# A helical minibinder against a Bradyrhizobium phasin

Let's begin with a histidine, the only one in our target, set in the middle of a long and largely hydrophobic site. The target is a phasin family protein from an unclassified Bradyrhizobium. Every structure and binding outcome we discuss is computed rather than measured.

Here is the target: MAESKSSIQIPEQVKEMVEKAIEQAEQGVYRLIEAADKLASVVPNPTTDFSKKLLSMGAQNMNAAFDHARNLLRCSDLQEAANLQAQFLNAQFETASRQLKELYDTPGSDVETSKKSIEIK

And here is our starting binder, 85 residues long: GPLIIFLIMVFLANLITLAVDELLIESIADLTDDPEEKKALEKLLKKLMKAQIKTMKKFFKLFAEAAEEEEKKEKKKKKKDDDNN

Here is the predicted structure of the unmutated complex.
Amino acid sequence: MAESKSSIQIPEQVKEMVEKAIEQAEQGVYRLIEAADKLASVVPNPTTDFSKKLLSMGAQNMNAAFDHARNLLRCSDLQEAANLQAQFLNAQFETASRQLKELYDTPGSDVETSKKSIEIK
Amino acid sequence: GPLIIFLIMVFLANLITLAVDELLIESIADLTDDPEEKKALEKLLKKLMKAQIKTMKKFFKLFAEAAEEEEKKEKKKKKKDDDNN
Repeated sequence: MAESKSSIQIPEQVKEMVEKAIEQAEQGVYRLIEAADKLASVVPNPTTDFSKKLLSMGAQNMNAAFDHARNLLRCSDLQEAANLQAQFLNAQFETASRQLKELYDTPGSDVETSKKSIEIK
Repeated sequence: GPLIIFLIMVFLANLITLAVDELLIESIADLTDDPEEKKALEKLLKKLMKAQIKTMKKFFKLFAEAAEEEEKKEKKKKKKDDDNN
């Protein structure tokens, strides 16, 4: 708090430009997700459920990132935006940790289950 | 495989938010004539990039630990399969 700085406002002109960039990135990401979903549907069945679950979790993370990007534009100044970014990074780590643990604890989707299906001697 | 896709999506999500911060800071820096404000913007950007790199290292470590545990389980399963055959 010894660094007392005047708040730097986010000009409306900048908000409008960044808002358009967010919309364009969001459309691009949804196209990538659609392509990945199509690709996962072509792959043999034992890995399809796991890949679709990963894709769903990744899509949730992308939606959270775009929601956060819009929240950055609602901040009154850059200091508030920086604080919000730090909070989001921590939230993302917590979410990814939980998602990773879910993938390991899900019985029908791990590699061991797939290998047992292939074991036919 | 699927874990690499998940990691890429997490990195892309974080890159998107960093790109928005960079765009905000650089656009404001282009509009201001005050050299003290430009310095403050550069310092803020450096702090944000440091925080992002630190978080990406945490994600990478988490992923590496998960991949090592997966390899351990595969080795145990392979040994079991050999005993059953």

The binder lays two helices along the site. The first runs from the target's Phe50 past Met62 and our histidine, His68, to Val14. The second returns from the target's Ile8 past Leu89 and Phe93 to Tyr104. Each candidate is made from the best design so far, which I'll call the reference, and is compared with it.

## Leucine 24 to valine

For the leucine 24 to valine variant, we'd expect binding on par with the reference's. On the first helix, leucine rests against the target's Val18 and Leu73. The shorter valine keeps Val18, gives up Leu73 and picks up Ile10 and Val14. It looks like an even trade of hydrophobic contacts, and we keep the starting design.

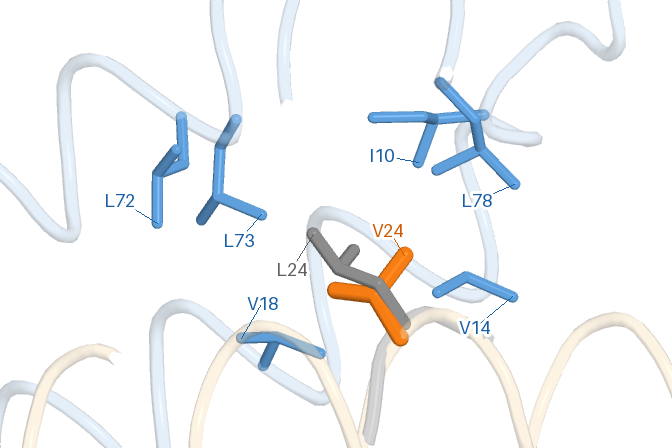
Leucine 24 (gray) to valine (orange), with target residues in blue, including Ile10, Val14, Val18 and Leu73. Here and below, any dashes link polar atoms that lie close in one sampled model; some don't hold up in repeat predictions, and the text doesn't count them.

## Lysine 58 to arginine

As for lysine 58 to arginine, the binder is predicted to bind better. Both side chains reach from the second helix to the target's Phe93, so the contacts alone don't explain the gain. Perhaps arginine's flat guanidinium group suits the aromatic ring. We carry Arg58 forward.

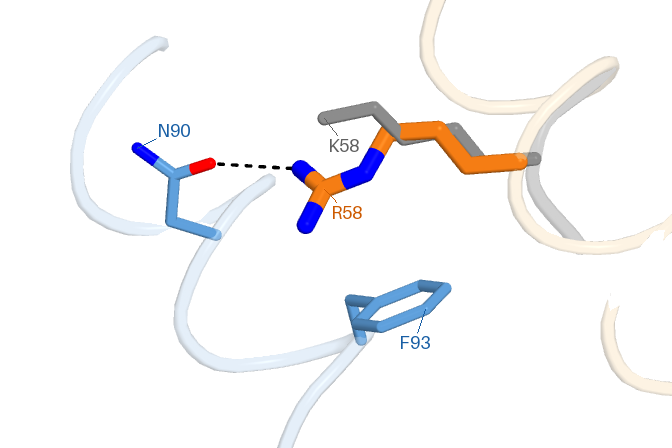
Lysine 58 to arginine, beside the target's Asn90 and Phe93.

## Alanine 13 to threonine

The modelled interface after alanine 13 to threonine is plausibly far less stable. This first-helix alanine sits against the target's Asn61 and Met62, and with threonine the binder can't be placed reliably. A branched, polar side chain may be a poor fit where a methyl group sufficed. Alanine stays.

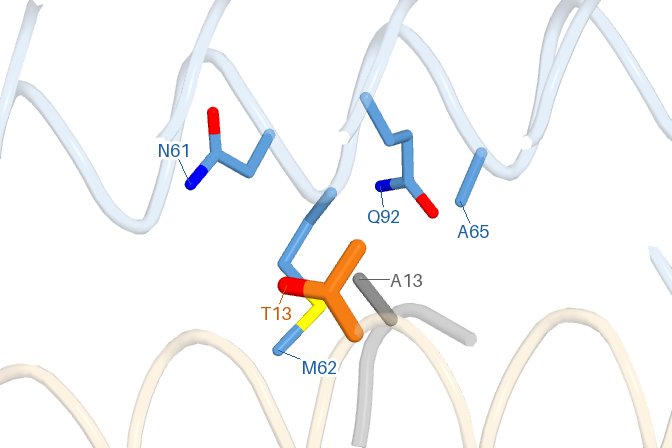
Alanine 13 to threonine, among the target's Asn61, Met62, Ala65 and Gln92.

## Methionine 9 to arginine

Consider methionine 9 to arginine, which worsens predicted binding. Methionine, on the first helix, covers the target's Gly58, whereas arginine forms a salt bridge with the target's Asp37. Elsewhere the binder gains a contact with Val29 but loses contacts with Asn61, Pro11 and Ile8. The charge pair apparently doesn't repay the lost packing, so we keep methionine.

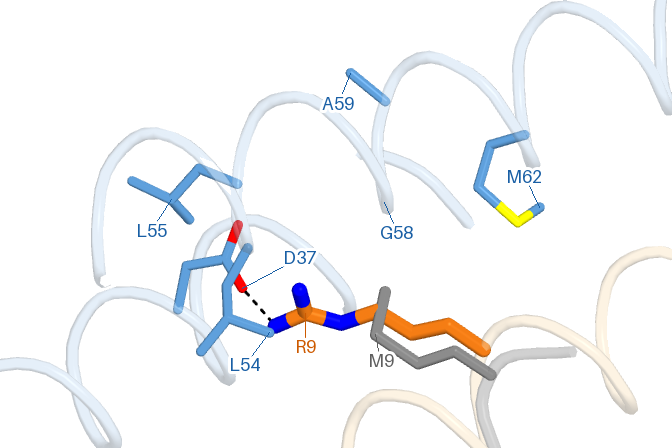
Methionine 9 to arginine, near the target's Asp37, Leu55 and Gly58.

## Leucine 62 to alanine

With leucine 62 to alanine, computed binding comes out weaker than for the reference. This second-helix leucine nestles among the target's Phe93, Ala96, Ser97 and Leu100, while alanine only grazes Leu100. That probably leaves a hollow, and new contacts with the target's Tyr104 don't make up the difference. Leucine remains.

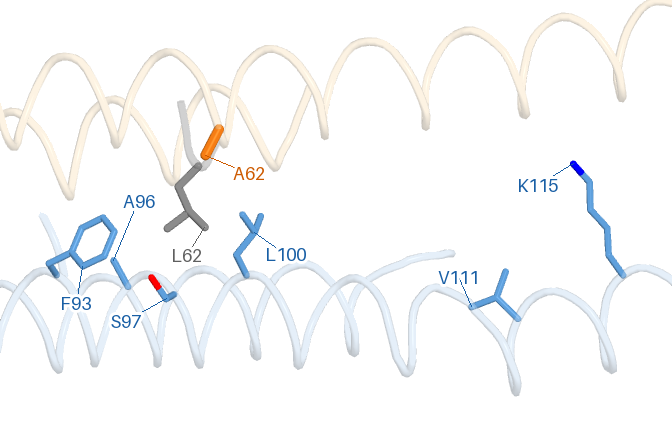
Leucine 62 to alanine, facing the target's Phe93, Ala96, Ser97 and Leu100.

## Leucine 23 to tryptophan

When we change leucine 23 to tryptophan, predicted binding suffers badly. Leucine, on the first helix, touches the target's Val18. Tryptophan yields no trustworthy bound arrangement, so I can only suggest that its double ring is too bulky here. We drop the change.

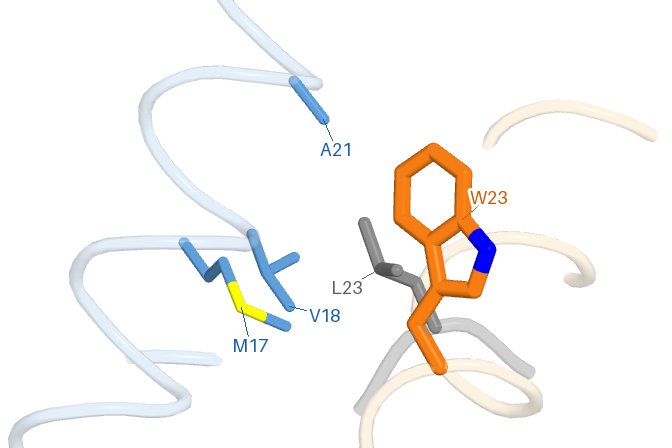
Leucine 23 to tryptophan, by the target's Met17, Val18 and Ala21.

## Leucine 24 to isoleucine

For the leucine 24 to isoleucine variant, we'd expect stronger binding than the reference's. Isoleucine holds on to the target's Val18 and Leu73 and adds Ile10. Remember that valine also found Ile10, but let go of Leu73. Both branch close to the backbone, and isoleucine's extra carbon seems to let it span the whole patch. Ile24 joins Arg58 in the reference.

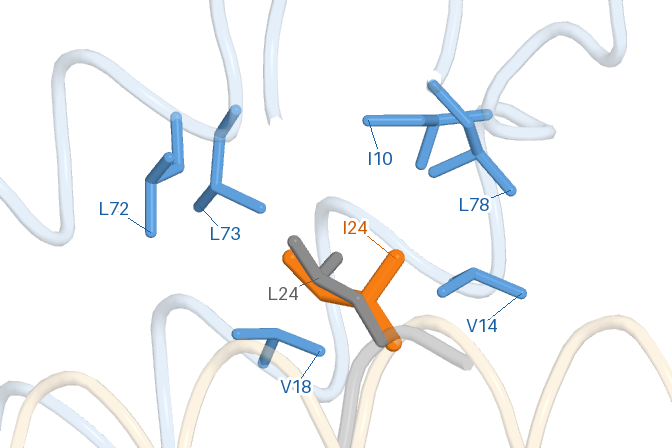
Leucine 24 to isoleucine, with the target's Ile10, Val18 and Leu73.

## Leucine 7 to methionine and alanine 51 to glutamine

As for leucine 7 to methionine together with alanine 51 to glutamine, the binder ends up with better predicted binding. Position 7, on the first helix, has no lasting contact with the target either way. On the second helix, alanine only brushes the target's Leu89, while the longer glutamine settles against both Ala86 and Leu89. The binder's Asn14 also gains a contact with Leu89 and a hydrogen bond to the target's Gln92.

Glutamine is the tempting explanation, but the changes arrive together and we can't divide the credit. Both go forward.

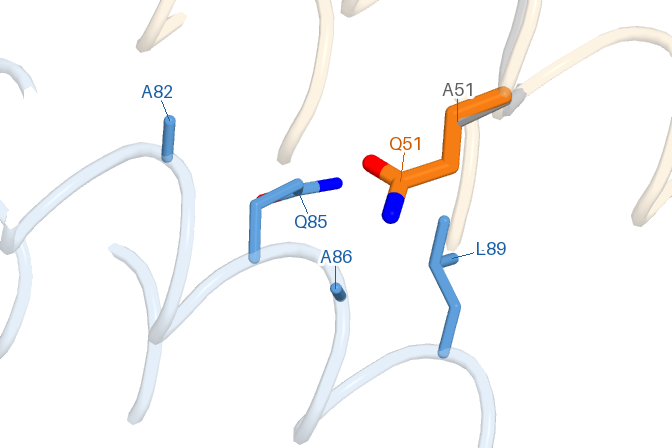
Alanine 51 to glutamine, alongside the target's Ala82, Gln85, Ala86 and Leu89.

## Valine 20 to leucine

After valine 20 to leucine, the interface is predicted to be much less stable. Valine, on the first helix, fits among the target's Ile22, Ala69 and Leu72. Leucine keeps Ala69 but exchanges the other two for Phe66, and contacts shift as far away as the binder's Phe6. My reading is that the larger side chain unseats the helix. We retain valine.

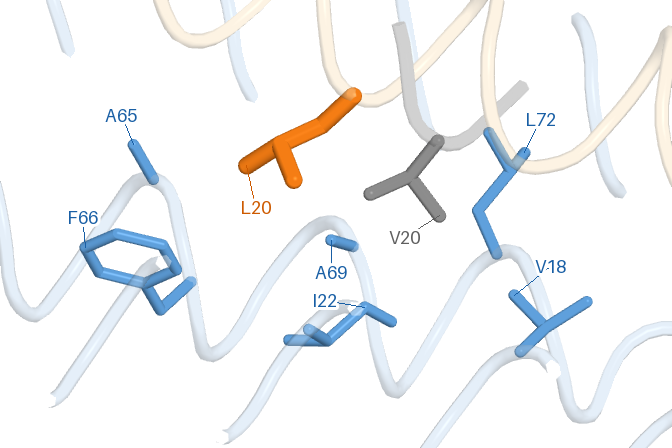
Valine 20 to leucine, amid the target's Ile22, Phe66, Ala69 and Leu72.

## Valine 20 to leucine and threonine 32 to methionine

Now consider valine 20 to leucine plus threonine 32 to methionine, a pairing that worsens computed binding. Leucine again trades the target's Ile22 and Leu72 for Phe66, and the binder's Phe6 leaves the target's Leu54, Met57 and Gly58. In the loop between the binder's helices, threonine has no regular partner, and methionine just skims the target's Ile8, Gln9 and Pro11. The setback is smaller than with leucine alone, but we take neither change.

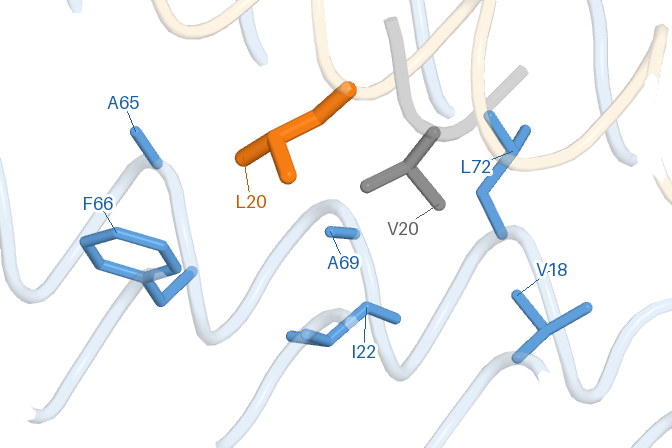
Valine 20 to leucine in the paired candidate, with the target's Ile22, Phe66, Ala69 and Leu72.

## Threonine 32 to methionine

With threonine 32 to methionine alone, predicted binding comes out weaker than for the reference. Methionine gives this loop position a contact with the target's Ile8. However, the binder's Glu37 loses that same partner, and its Asn14 loses the hydrogen bond to the target's Gln92. Those losses may outweigh the gain, and threonine stays.

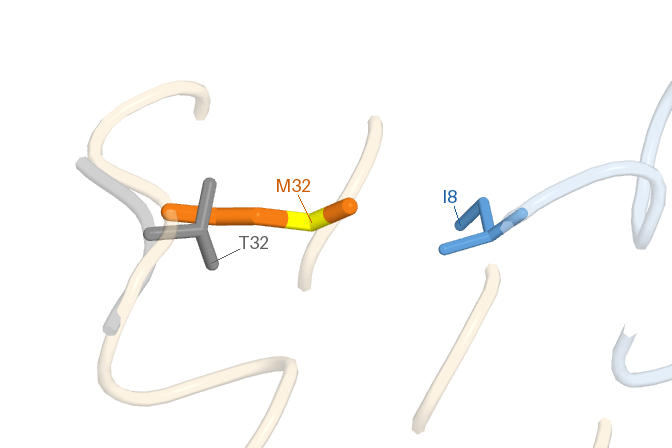
Threonine 32 to methionine, next to the target's Ile8.

## Glutamate 37 to aspartate and lysine 73 to arginine

Turning to glutamate 37 to aspartate with lysine 73 to arginine, modelled binding is essentially unaffected. These lie at opposite ends of the second helix. The shorter aspartate nearly loses glutamate's contact with the target's Ile8. Arginine preserves lysine's hydrogen bond to the backbone of the target's Tyr104 and also leans against that residue. The reference stands.

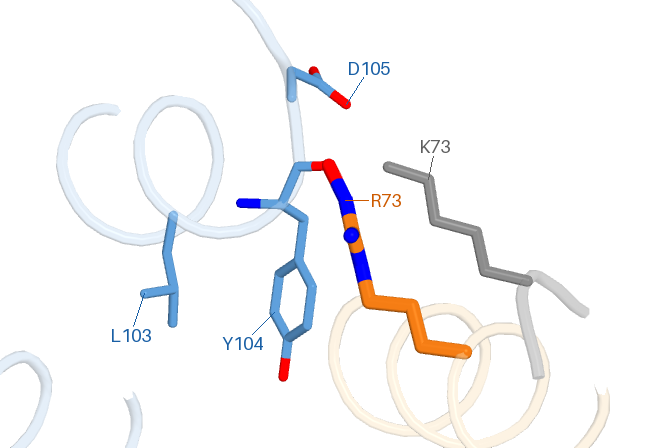
Lysine 73 to arginine, near the target's Leu103, Tyr104 and Asp105.

## Alanine 13 to threonine and serine 27 to threonine

For the candidate with alanine 13 to threonine and serine 27 to threonine, we'd expect far weaker binding than the reference's. Position 27, on the first helix, touches the target's Val14 before and after. Position 13 moves from the target's Met62 to Asn61, and the binder's Phe6 and Met9 change partners. Since Thr13 alone was so costly earlier, it is the likelier cause. Neither change is kept.

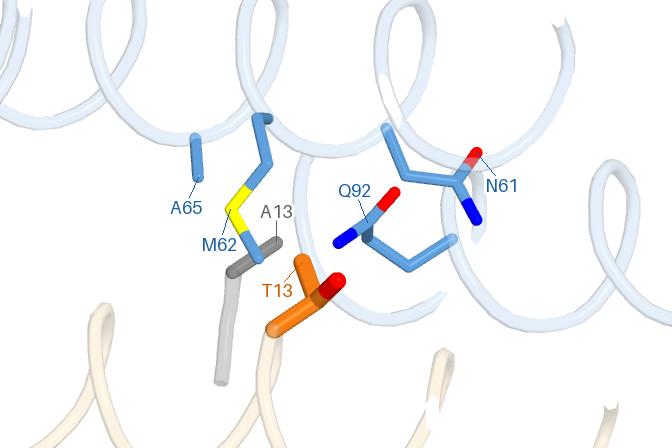
Alanine 13 to threonine in the paired candidate, with the target's Asn61, Met62, Ala65 and Gln92.

## Glutamate 37 to aspartate

As for glutamate 37 to aspartate by itself, the binder is predicted to bind about as well as before. Its contact with the target's Ile8 fades again, which suggests that this contact contributes little. We stay with glutamate.

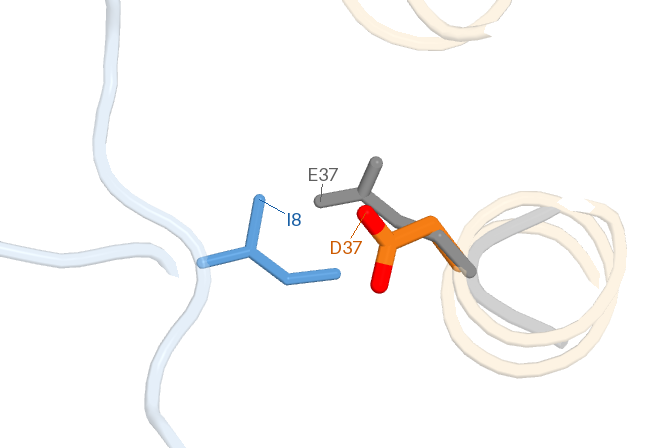
Glutamate 37 to aspartate, beside the target's Ile8.

## Asparagine 85 to aspartate

The modelled interface after asparagine 85 to aspartate is plausibly as stable as before. This is the tip of the binder's tail, where neither side chain engages the target consistently, so the added charge presumably has little to act on. The reference is unchanged.

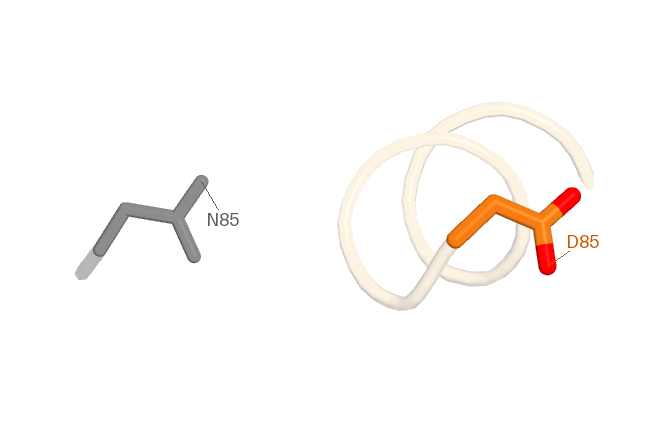
Asparagine 85 to aspartate, with the old binder overlaid on the new pose and no target residue close enough to draw.

## Glutamine 52 to asparagine and glutamate 71 to lysine

Consider glutamine 52 to asparagine with glutamate 71 to lysine, which together weaken predicted binding. Both are on the second helix. Glutamine lightly touches the target's Gln85 and Leu89, and asparagine only Leu89, while position 71 has no settled contact with either charge. Nearby, the binder's Asn14 loses its hydrogen bond to the target's Gln92, and its Gln51 slips off Ala86. That loosening may explain the result, though we can't assign it to either change. We discard both.

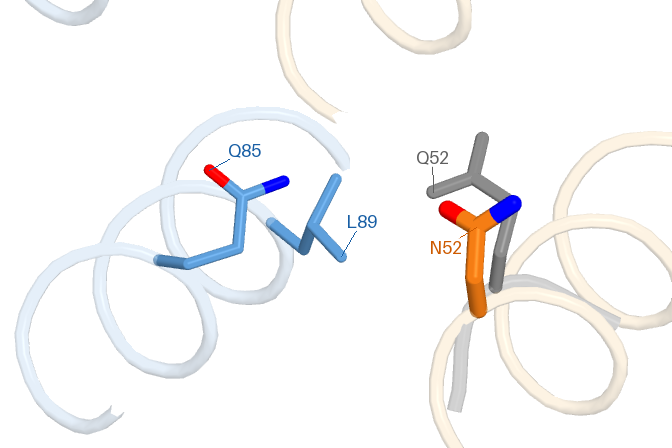
Glutamine 52 to asparagine, by the target's Gln85 and Leu89.

## What this target wants

Our best design combines leucine 7 to methionine, leucine 24 to isoleucine, alanine 51 to glutamine and lysine 58 to arginine. It is predicted to bind far better than the start, and its interface is modelled with confidence.

Here is its sequence: GPLIIFMIMVFLANLITLAVDELIIESIADLTDDPEEKKALEKLLKKLMKQQIKTMKRFFKLFAEAAEEEEKKEKKKKKKDDDNN

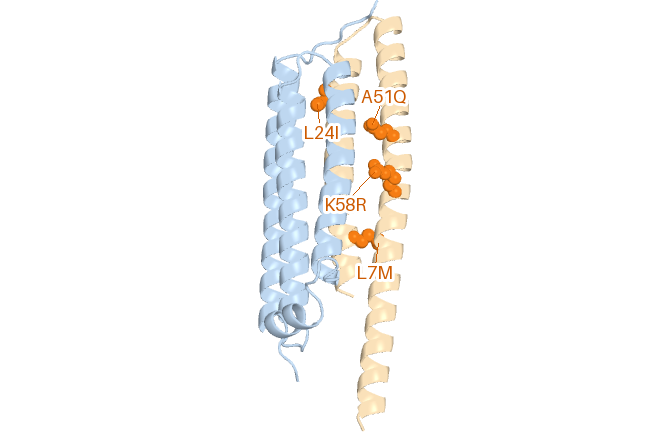
The whole final complex, with the target pale blue, the binder pale orange and the side chains that differ from the start as orange spheres.

So what do the predictions favor? Along the binder's first helix, they favor hydrophobic side chains of closely matched size: alanine at 13 against the target's Met62, valine at 20 among Ile22, Ala69 and Leu72, leucine at 23 against Val18, and isoleucine at 24 spanning Ile10 and Leu73. Methionine suits position 9. The binder's Phe6 is also well embedded, as is Thr17 against our opening histidine, though neither is varied here.

On the second helix, they favor leucine's bulk at 62, and arginine at 58, which in the final model lies on the target's Phe93 and hydrogen bonds to Asn90. Glutamine at 51 is favored in company with methionine at 7, and the hydrogen bond from the binder's Asn14 to the target's Gln92 looks worth preserving.

They advise against extra bulk at 13, 20 and 23, arginine at 9, methionine at 32 and trimming position 62. On this target, a new contact seems to help most when the existing packing survives it.